Biochemist: A tryptophan stands out among the helices, strands and loops of this site on the HK97 gp10 family phage protein from Lachnospiraceae.

The target sequence is: MGDFTVKLSGLKELSDDMEKLISHYPDEVNKSMKKAAREWKKDCDAKMPDSYGTGKGHIKKNWKTETEKGDLGVITKVSVSNQGAHFHWVENGHRKFDFHGHDTGGFVPGKHYAEKTRAEYETKFPEMIQATADRLLKGSNL

The starting minibinder, 72 residues long, is: MSFEERIEAIEEELVKVLKEAEKAAKKAEKAQGKDEKKYKRLLRRIRSLIREYLILDLQKKYTIFLMNLGNN

In silico complex, binder last:
């Protein structure tokens, strides 16, 4: 947020409203992004078979969410990754090897669970953005 | 236009409109009713620009966020 505060009596209420927006912004944005990460993970995980919780590197048990915050306490990065041993092979596809480790020449197509879930969120994120903006604007009378 | 370019354009417009609102407020203190209506109009414009700024800022953040979901 730039600093557009004007020290005139005629603009004081608007400057106060802007200060409220700035003061509420970190908590509202952080809450929204953390919620979106949890919901994205849940939706992506739900596409996977239950057997992935006990097989294929325990993919359903190995989600990791990481956040980084800047000096102002606002999240600068959120990532959701899967640390399961086979996640990248399931997602992206892989060469097919036989029991003896020989390349069969075949390819196992990726399932693209994460890619599909990201595509779904192209429409869900605008709704979340609007909801977060509405809360911030209401809280600051803007 | 990129998010950055659109945000910069709004910042520039905000600076201009704030300066005009300051001038109108001073004239309204001298009891010139026409400038009071102009002042109120400029305040509505400023509120609209702040709302657009907020939406673009959030859109930029969420676009980057989307790219960090499940890439590993």
């Amino acid at each position: 947020m730039g600093d557009f505060t004007v020290k005139l009596s005629g603009l004081k209420e608007l400057s106060d409203d802007m200060e409220k927006l700035i003061s509420h912004y970190p908590d509202e944005v952080n809450k929204s992004m953390k919620k979106a990460a949890r919901e994205w993970k849940k939706d992506c995980d739900a596409k996977m078979p239950d057997s992935y919780g006990t097989g294929k590197g325990h993919i359903k048990k190995n989600w990791k969410t990481e956040t980084e915050k800047g000096d102002l306490g606002v999240i600068t990065k959120v990532s959701v990754s899967n640390q399961g041993a086979h996640f990248h092979w399931v997602e992206n596809g892989h060469r097919k090897f036989d029991f003896h480790g020989h390349d069969t020449g075949g390819f196992v197509p990726g399932k693209h669970y994460a890619e599909k879930t990201r595509a779904e969120y192209e429409t869900k994120f605008p709704e979340m953005i609007q909801a977060t903006a509405d809360r911030l604007l209401k809280g600051s009378n803007l | 236009m990129s998010f950055e370019e659109r945000i910069e354009a709004i910042e520039e417009e905000l600076v201009k409109v704030l300066k005009e609102a300051e001038k109108a407020a001073k004239k309204a203190e001298k009891a010139q009713g026409k400038d009071e209506k102009k002042y109120k109009r400029l305040l509505r414009r400023i509120r609209s620009l702040i709302r657009e700024y907020l939406i673009l800022d959030l859109q930029k953040k969420y676009t980057i966020f989307l790219m960090n979901l499940g890439n590993n």

How do they meet?

Structural biologist: All the structures and binding effects here come from computed models, not measurements. That tryptophan, target Trp40, meets Leu69 in the binder's terminal loop. The binder's second helix supplies most other contacts: Leu54, Leu58, Tyr62 and Phe65 cover a largely hydrophobic surface, while Arg47 forms a salt bridge with target Asp17.

Biochemist: What does p.Glu22Ser do in the binder's first helix?

Structural biologist: It is predicted to be neutral. Neither glutamate nor serine keeps a steady hold on the target, so the charge seems dispensable. Binder Lys61 picks up target Val29, but the parent sequence stays.

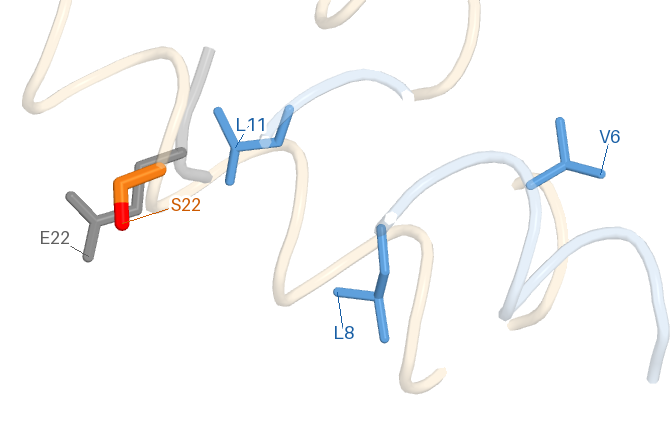
The p.Glu22Ser swap, with the old side chain in gray, the new in orange, and target Val6, Leu8 and Leu11 in blue. Dashes in these pictures mark polar contacts in a single prediction; only those that persist from model to model count as bonds in the text.

Biochemist: And p.Leu14Val, on the same helix?

Structural biologist: No real change is expected. Both hydrophobic side chains lack a lasting target partner, and although binder Lys61 again reaches target Val29, the swap is not kept.

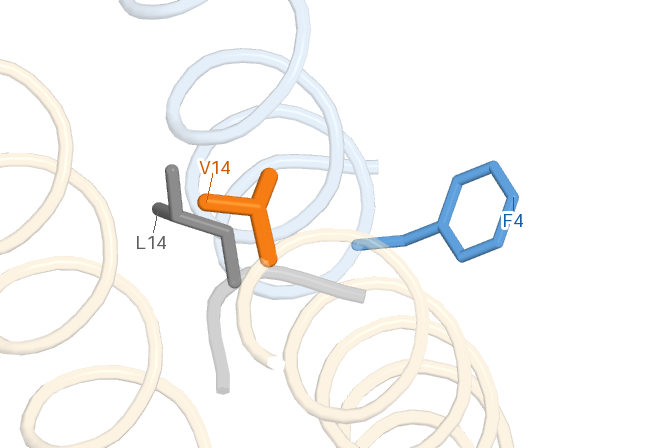
Binder p.Leu14Val, shown with target Phe4.

Biochemist: How does p.Lys61Asn fare in the second helix?

Structural biologist: This swap is predicted to impair binding and is dropped. Lysine lies against target Tyr25, whereas asparagine only grazes Tyr25 and Met33. Binder Asp57 also stops packing against that tyrosine, and binder Asn68 loses its backbone hydrogen bond to target Val80. Lysine's long hydrocarbon stem probably offers a surface that a short amide cannot.

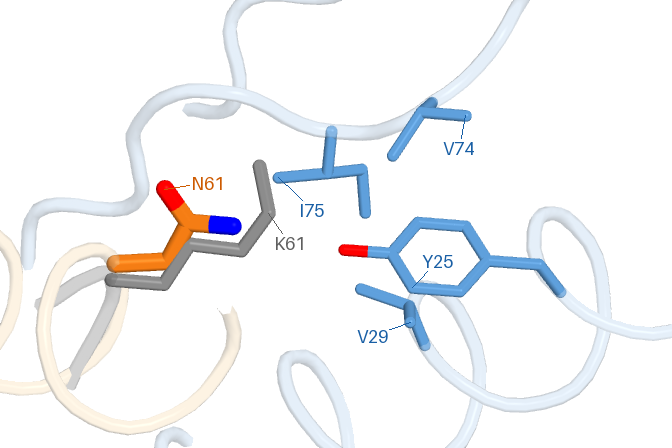
Binder p.Lys61Asn with target Tyr25, Val29, Val74 and Ile75.

Biochemist: What about p.Leu54Ile?

Structural biologist: The mutant is predicted to be neutral, so leucine stays. In the second helix, isoleucine retains target Tyr25, Ala133 and Leu137 while trading Leu136 for Leu21. Binder Leu58 and Lys61 gain target Val29, with the lysine leaving Tyr25. This greasy patch apparently accepts either branching pattern.

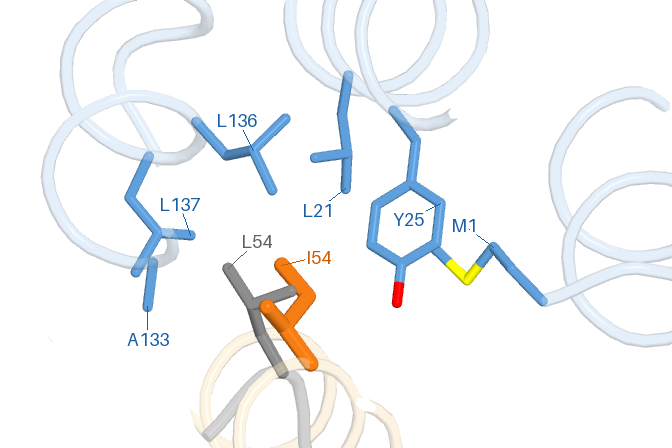
The p.Leu54Ile swap among target Leu21, Tyr25, Ala133, Leu136 and Leu137.

Biochemist: What happens with p.Val15Pro in the first helix?

Structural biologist: It is expected neither to help nor to hurt, and is not adopted. Neither residue engages the target consistently, though binder Lys61 gains target Val29. Proline usually strains a helix because it lacks a backbone amide hydrogen, but no penalty shows here.

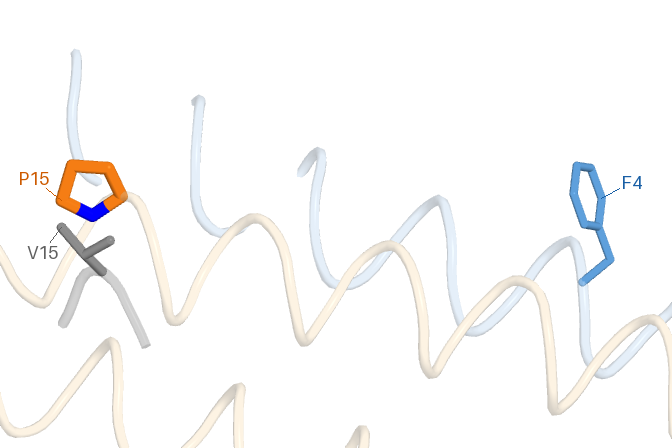
Binder p.Val15Pro, drawn with target Phe4.

Biochemist: And p.Leu18Met, a turn further along?

Structural biologist: The prediction is neutral, leaving the parent sequence unchanged. Leucine has no stable target contact, while flexible methionine reaches target Leu11. Binder Tyr39 loses its packing against that same residue, so the changes may cancel.

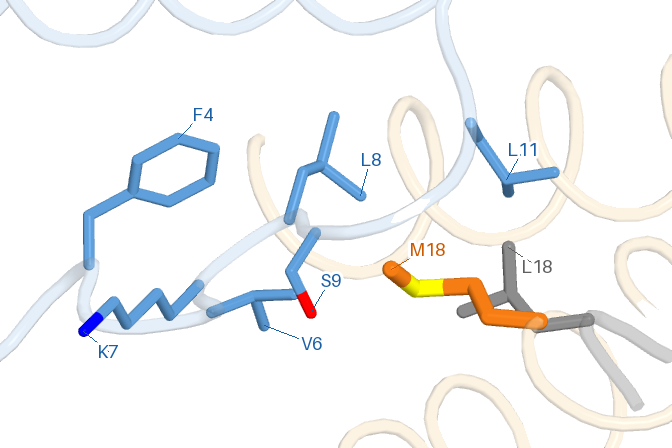
The p.Leu18Met swap with target Phe4, Val6, Lys7, Leu8, Ser9 and Leu11.

Biochemist: What does p.Tyr53Ala do in the second helix?

Structural biologist: It is predicted to improve binding greatly, and this mutant becomes the parent sequence. Tyrosine finds no steady partner, whereas alanine nestles against target Phe4. My inference is that removing the bulky ring makes room for the target's N-terminal segment, while alanine also suits the helix.

Other contacts shift too. Binder Arg6 gains a salt bridge to target Glu122, binder Ile55 meets target Ile129, and binder Ala28 replaces Tyr39 in packing against target Leu11. Meanwhile, binder Leu69 lets go of target Phe125.

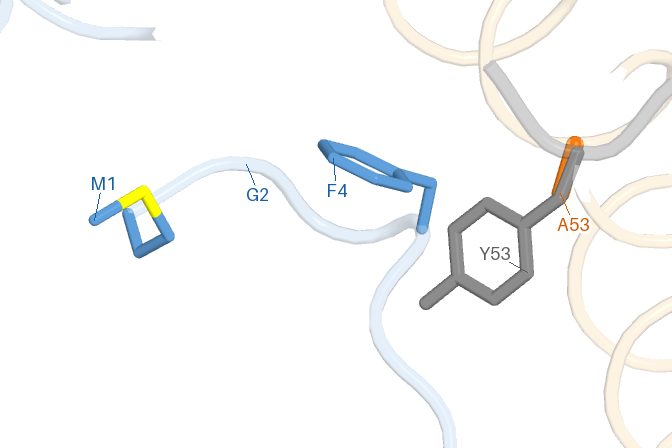
Binder p.Tyr53Ala with target Met1, Gly2 and Phe4.

Biochemist: From there, what about p.Ala53Leu?

Structural biologist: That is expected to hurt badly, so alanine stays. Leucine loses target Phe4 without finding a steady replacement, and the new contacts of binder Arg6, Ala28 and Ile55 vanish. Target Phe4 instead meets binder Glu29, and target Lys7 meets binder Tyr39. With both tyrosine and leucine far behind alanine, small size looks more important here than hydrophobic area.

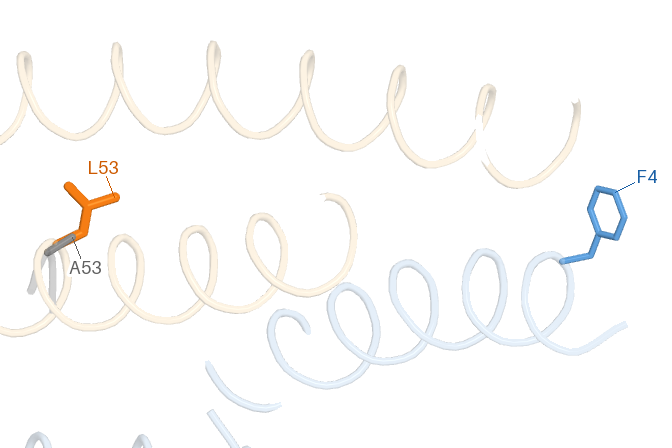
The p.Ala53Leu swap, shown with target Phe4.

Biochemist: Further down that helix, how does p.Tyr62Val come out?

Structural biologist: It is predicted to be neutral and is not carried forward. Tyrosine hydrogen-bonds to target Ser32 and rests against Met33, Phe125, Met128 and Ile129. Valine keeps only Phe125 and Ile129, suggesting that nonpolar contact with those target residues suffices in this parent sequence.

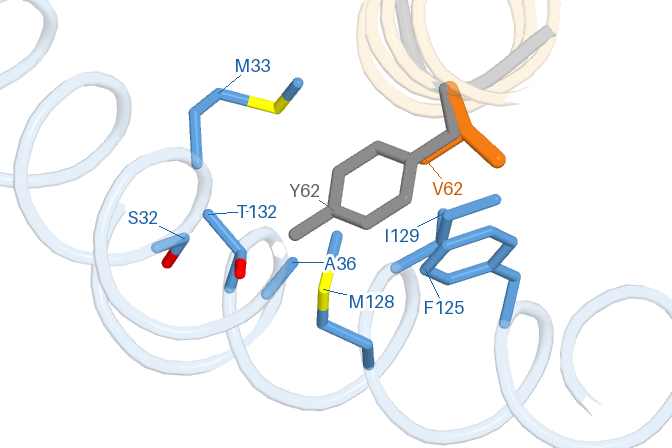
Binder p.Tyr62Val among target Ser32, Met33, Phe125, Met128 and Ile129.

Biochemist: Back in the first helix, what of p.Leu14Met?

Structural biologist: Predicted binding is about the same, and leucine remains. In the current parent sequence, binder Leu14 touches target Asp3 and Phe4. Methionine retains just Phe4, whose ring seems content with either hydrophobic partner.

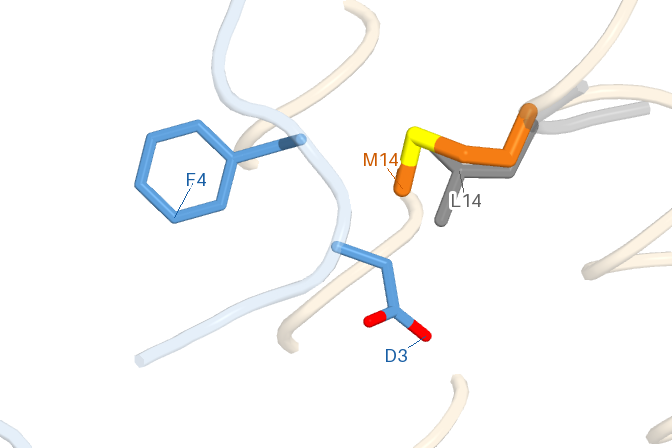
The p.Leu14Met swap beside target Asp3 and Phe4.

Biochemist: And p.Leu69Ile in the terminal loop?

Structural biologist: A neutral effect is predicted, so the parent sequence stands. Isoleucine preserves packing with target Trp40 and Val80 and the hydrogen bond from its own backbone to target Arg118, but no longer packs against that arginine. Binder Asn68 loses target Ser79 and Val80, while binder Asn71 hydrogen-bonds to target Arg118 and binder Asn72 meets target Phe87. The tail appears to exchange one grip for another.

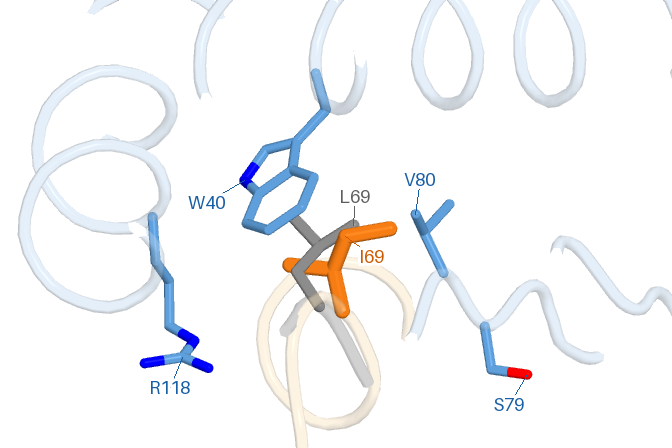
Binder p.Leu69Ile with target Trp40, Ser79, Val80 and Arg118.

Biochemist: What does the charge reversal p.Glu22Arg do?

Structural biologist: It is expected to make little difference and is not kept. Glutamate merely brushes target Val6, while the longer arginine lies against it. Elsewhere, binder Leu69 loses its packing with target Arg118. Neither charge seems preferred at this first-helix position.

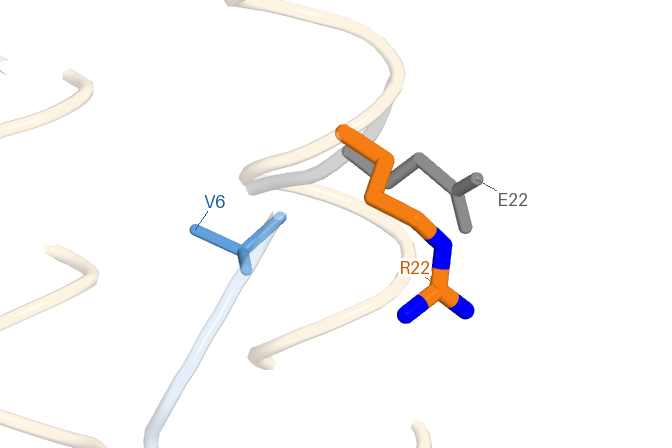
The p.Glu22Arg swap beside target Val6.

Biochemist: And an aromatic ring there, p.Glu22Phe?

Structural biologist: That too is predicted to be neutral, and glutamate stays. A glancing contact with target Val6 gives way to one with Lys7. Binder Lys61 gains target Met33, and binder Tyr62 hydrogen-bonds to the backbone of target Ser32, without evident benefit. Binder position 22 seems too peripheral for its chemistry to matter much.

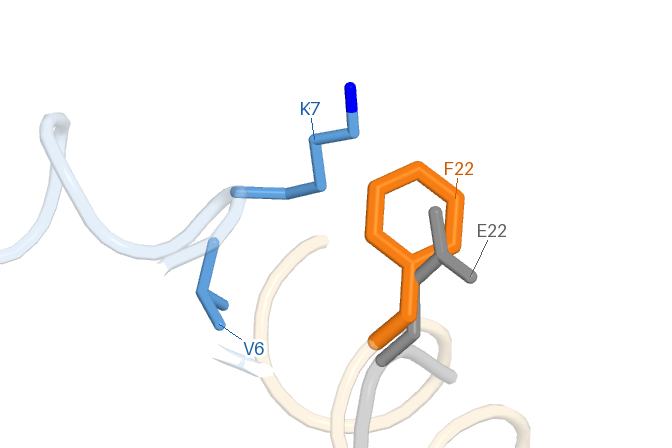
Binder p.Glu22Phe with target Val6 and Lys7.

Biochemist: Near the start of that helix, how about p.Phe3Tyr?

Structural biologist: Neither gain nor loss is expected, so phenylalanine remains. It skims target Glu122, whereas tyrosine leans on target Arg118. The added hydroxyl seems tolerable beside these charged residues, but makes no steady hydrogen bond to them.

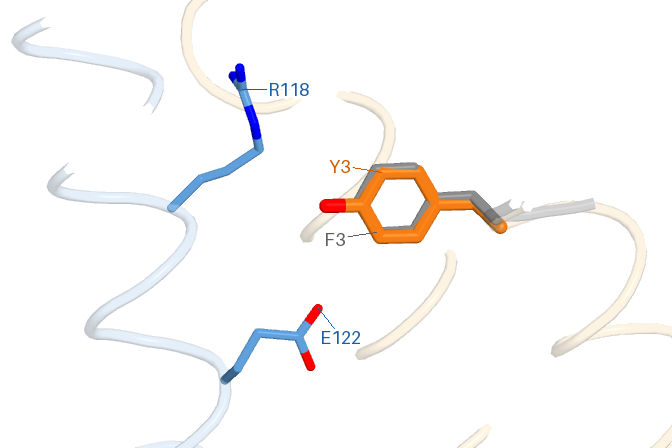
The p.Phe3Tyr swap with target Arg118 and Glu122.

Biochemist: What happens with p.Phe65Met, late in the second helix?

Structural biologist: This is predicted to be beneficial, and it joins Ala53 in the parent sequence. Both side chains contact target Met33, Ala36, Ala37, Val78 and Phe125, so those partners alone do not explain the gain. Flexible methionine may fit the pocket more comfortably than a rigid ring, letting its neighbours settle. Binder Lys61 gains target Met33, and binder Tyr62 gains target Ala36 and a hydrogen bond to the Ser32 backbone, although binder Ile55 and Gln59 release target Ile129. Some of those gains also appear with the neutral p.Glu22Phe, so they are unlikely to be the whole story.

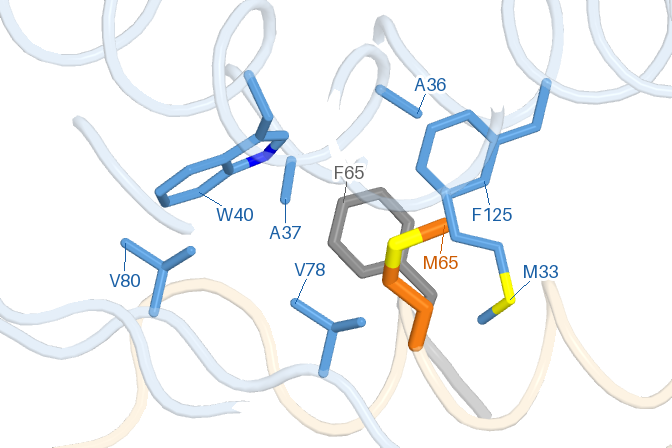
Binder p.Phe65Met among target Met33, Ala36, Ala37, Val78 and Phe125.

Biochemist: And p.Met65Tyr at the same position?

Structural biologist: The swap is predicted to be deleterious, so methionine stays. Tyrosine touches the same pocket residues and adds hydrogen bonds to the backbone of target Ala36 and Ala37, while binder Gln59 regains target Ile129. However, binder Lys61 loses a hydrogen bond to the backbone of target Ile75, and binder Tyr62 loses its recent gains. The ring may displace its neighbours, and burying a hydroxyl can cost more than its hydrogen bonds repay.

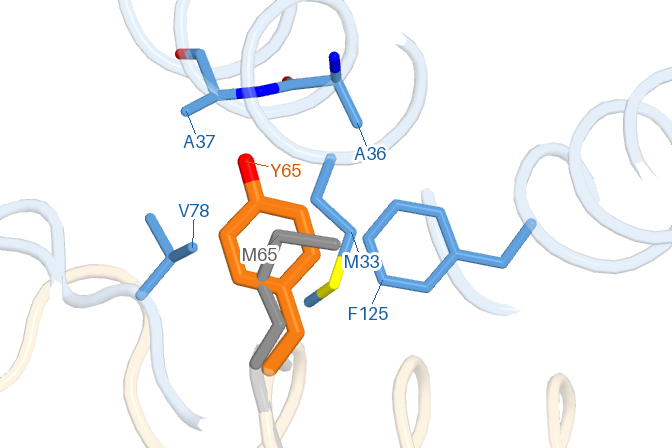
The p.Met65Tyr swap among target Met33, Ala36, Ala37, Val78 and Phe125.

Biochemist: What does p.Tyr62Asn do?

Structural biologist: It is expected to hurt, and tyrosine is retained. Asparagine keeps target Phe125 and Ile129 but gives up Met33, Ala36, Met128 and the hydrogen bonds to Ser32. Binder Leu14, Met65 and Leu66 also lose target Phe4, Ala37 and Glu122, respectively. Valine keeps the same partners as asparagine without a penalty, so a polar amide on this nonpolar surface may be the problem. That comparison is imperfect, because the valine mutant still carries Phe65.

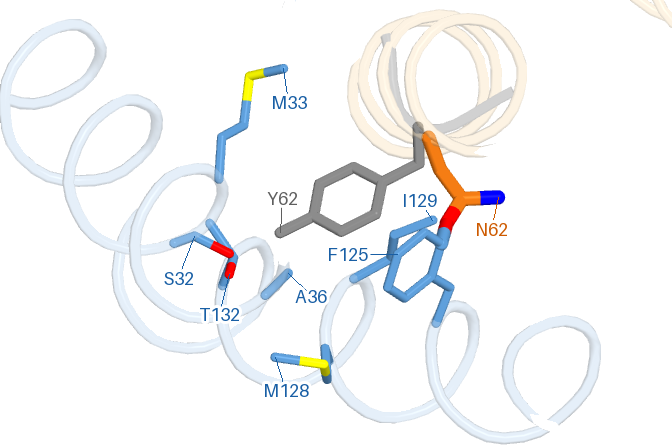
Binder p.Tyr62Asn with target Ser32, Met33, Ala36, Phe125, Met128 and Ile129.

Biochemist: Which design comes out best overall?

Structural biologist: The p.Tyr53Ala + p.Phe65Met mutant, which is predicted to improve binding greatly over the start and has a confidently modelled interface.

Its sequence is: MSFEERIEAIEEELVKVLKEAEKAAKKAEKAQGKDEKKYKRLLRRIRSLIREALILDLQKKYTIMLMNLGNN

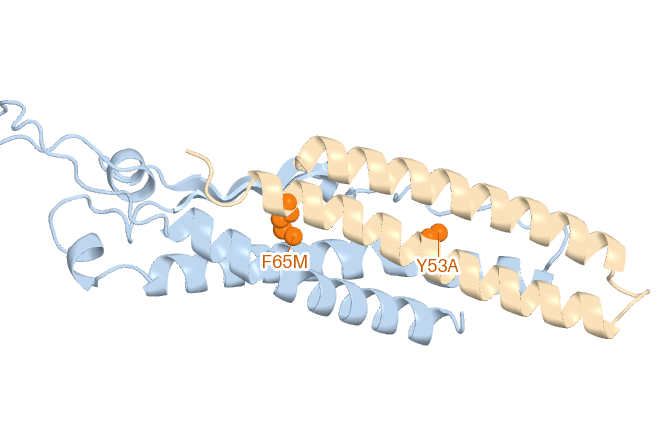
The final complex, with the target in pale blue, the binder in pale orange, and binder Ala53 and Met65 side chains as orange spheres.

Biochemist: So what does this target want from a binder?

Structural biologist: The predictions favor a long helix with a hydrophobic face. Binder Leu43, Ile46 and Ile50 cover the region around target Leu14 and Met18, binder Leu54 and Leu58 meet the target helix bearing Ala133, and binder Leu69 reaches target Trp40. Isoleucine serves about equally at 54 or 69. Polar contacts flank this face, with binder Arg47 pairing with target Asp17 and the backbones of binder Asn68 and Gly70 bonding to target Val80, though no swap tests those positions directly.

The clearest preference is for a small residue at binder position 53, apparently leaving room for target Phe4. The models also favor flexible methionine at 65, a long side chain such as lysine at 61, and a nonpolar surface at 62 facing target Phe125 and Ile129. The first-helix swaps change little. What to avoid, on these predictions, is bulk at 53, aromatic rings at 65, and short, polar asparagine at 61 or 62.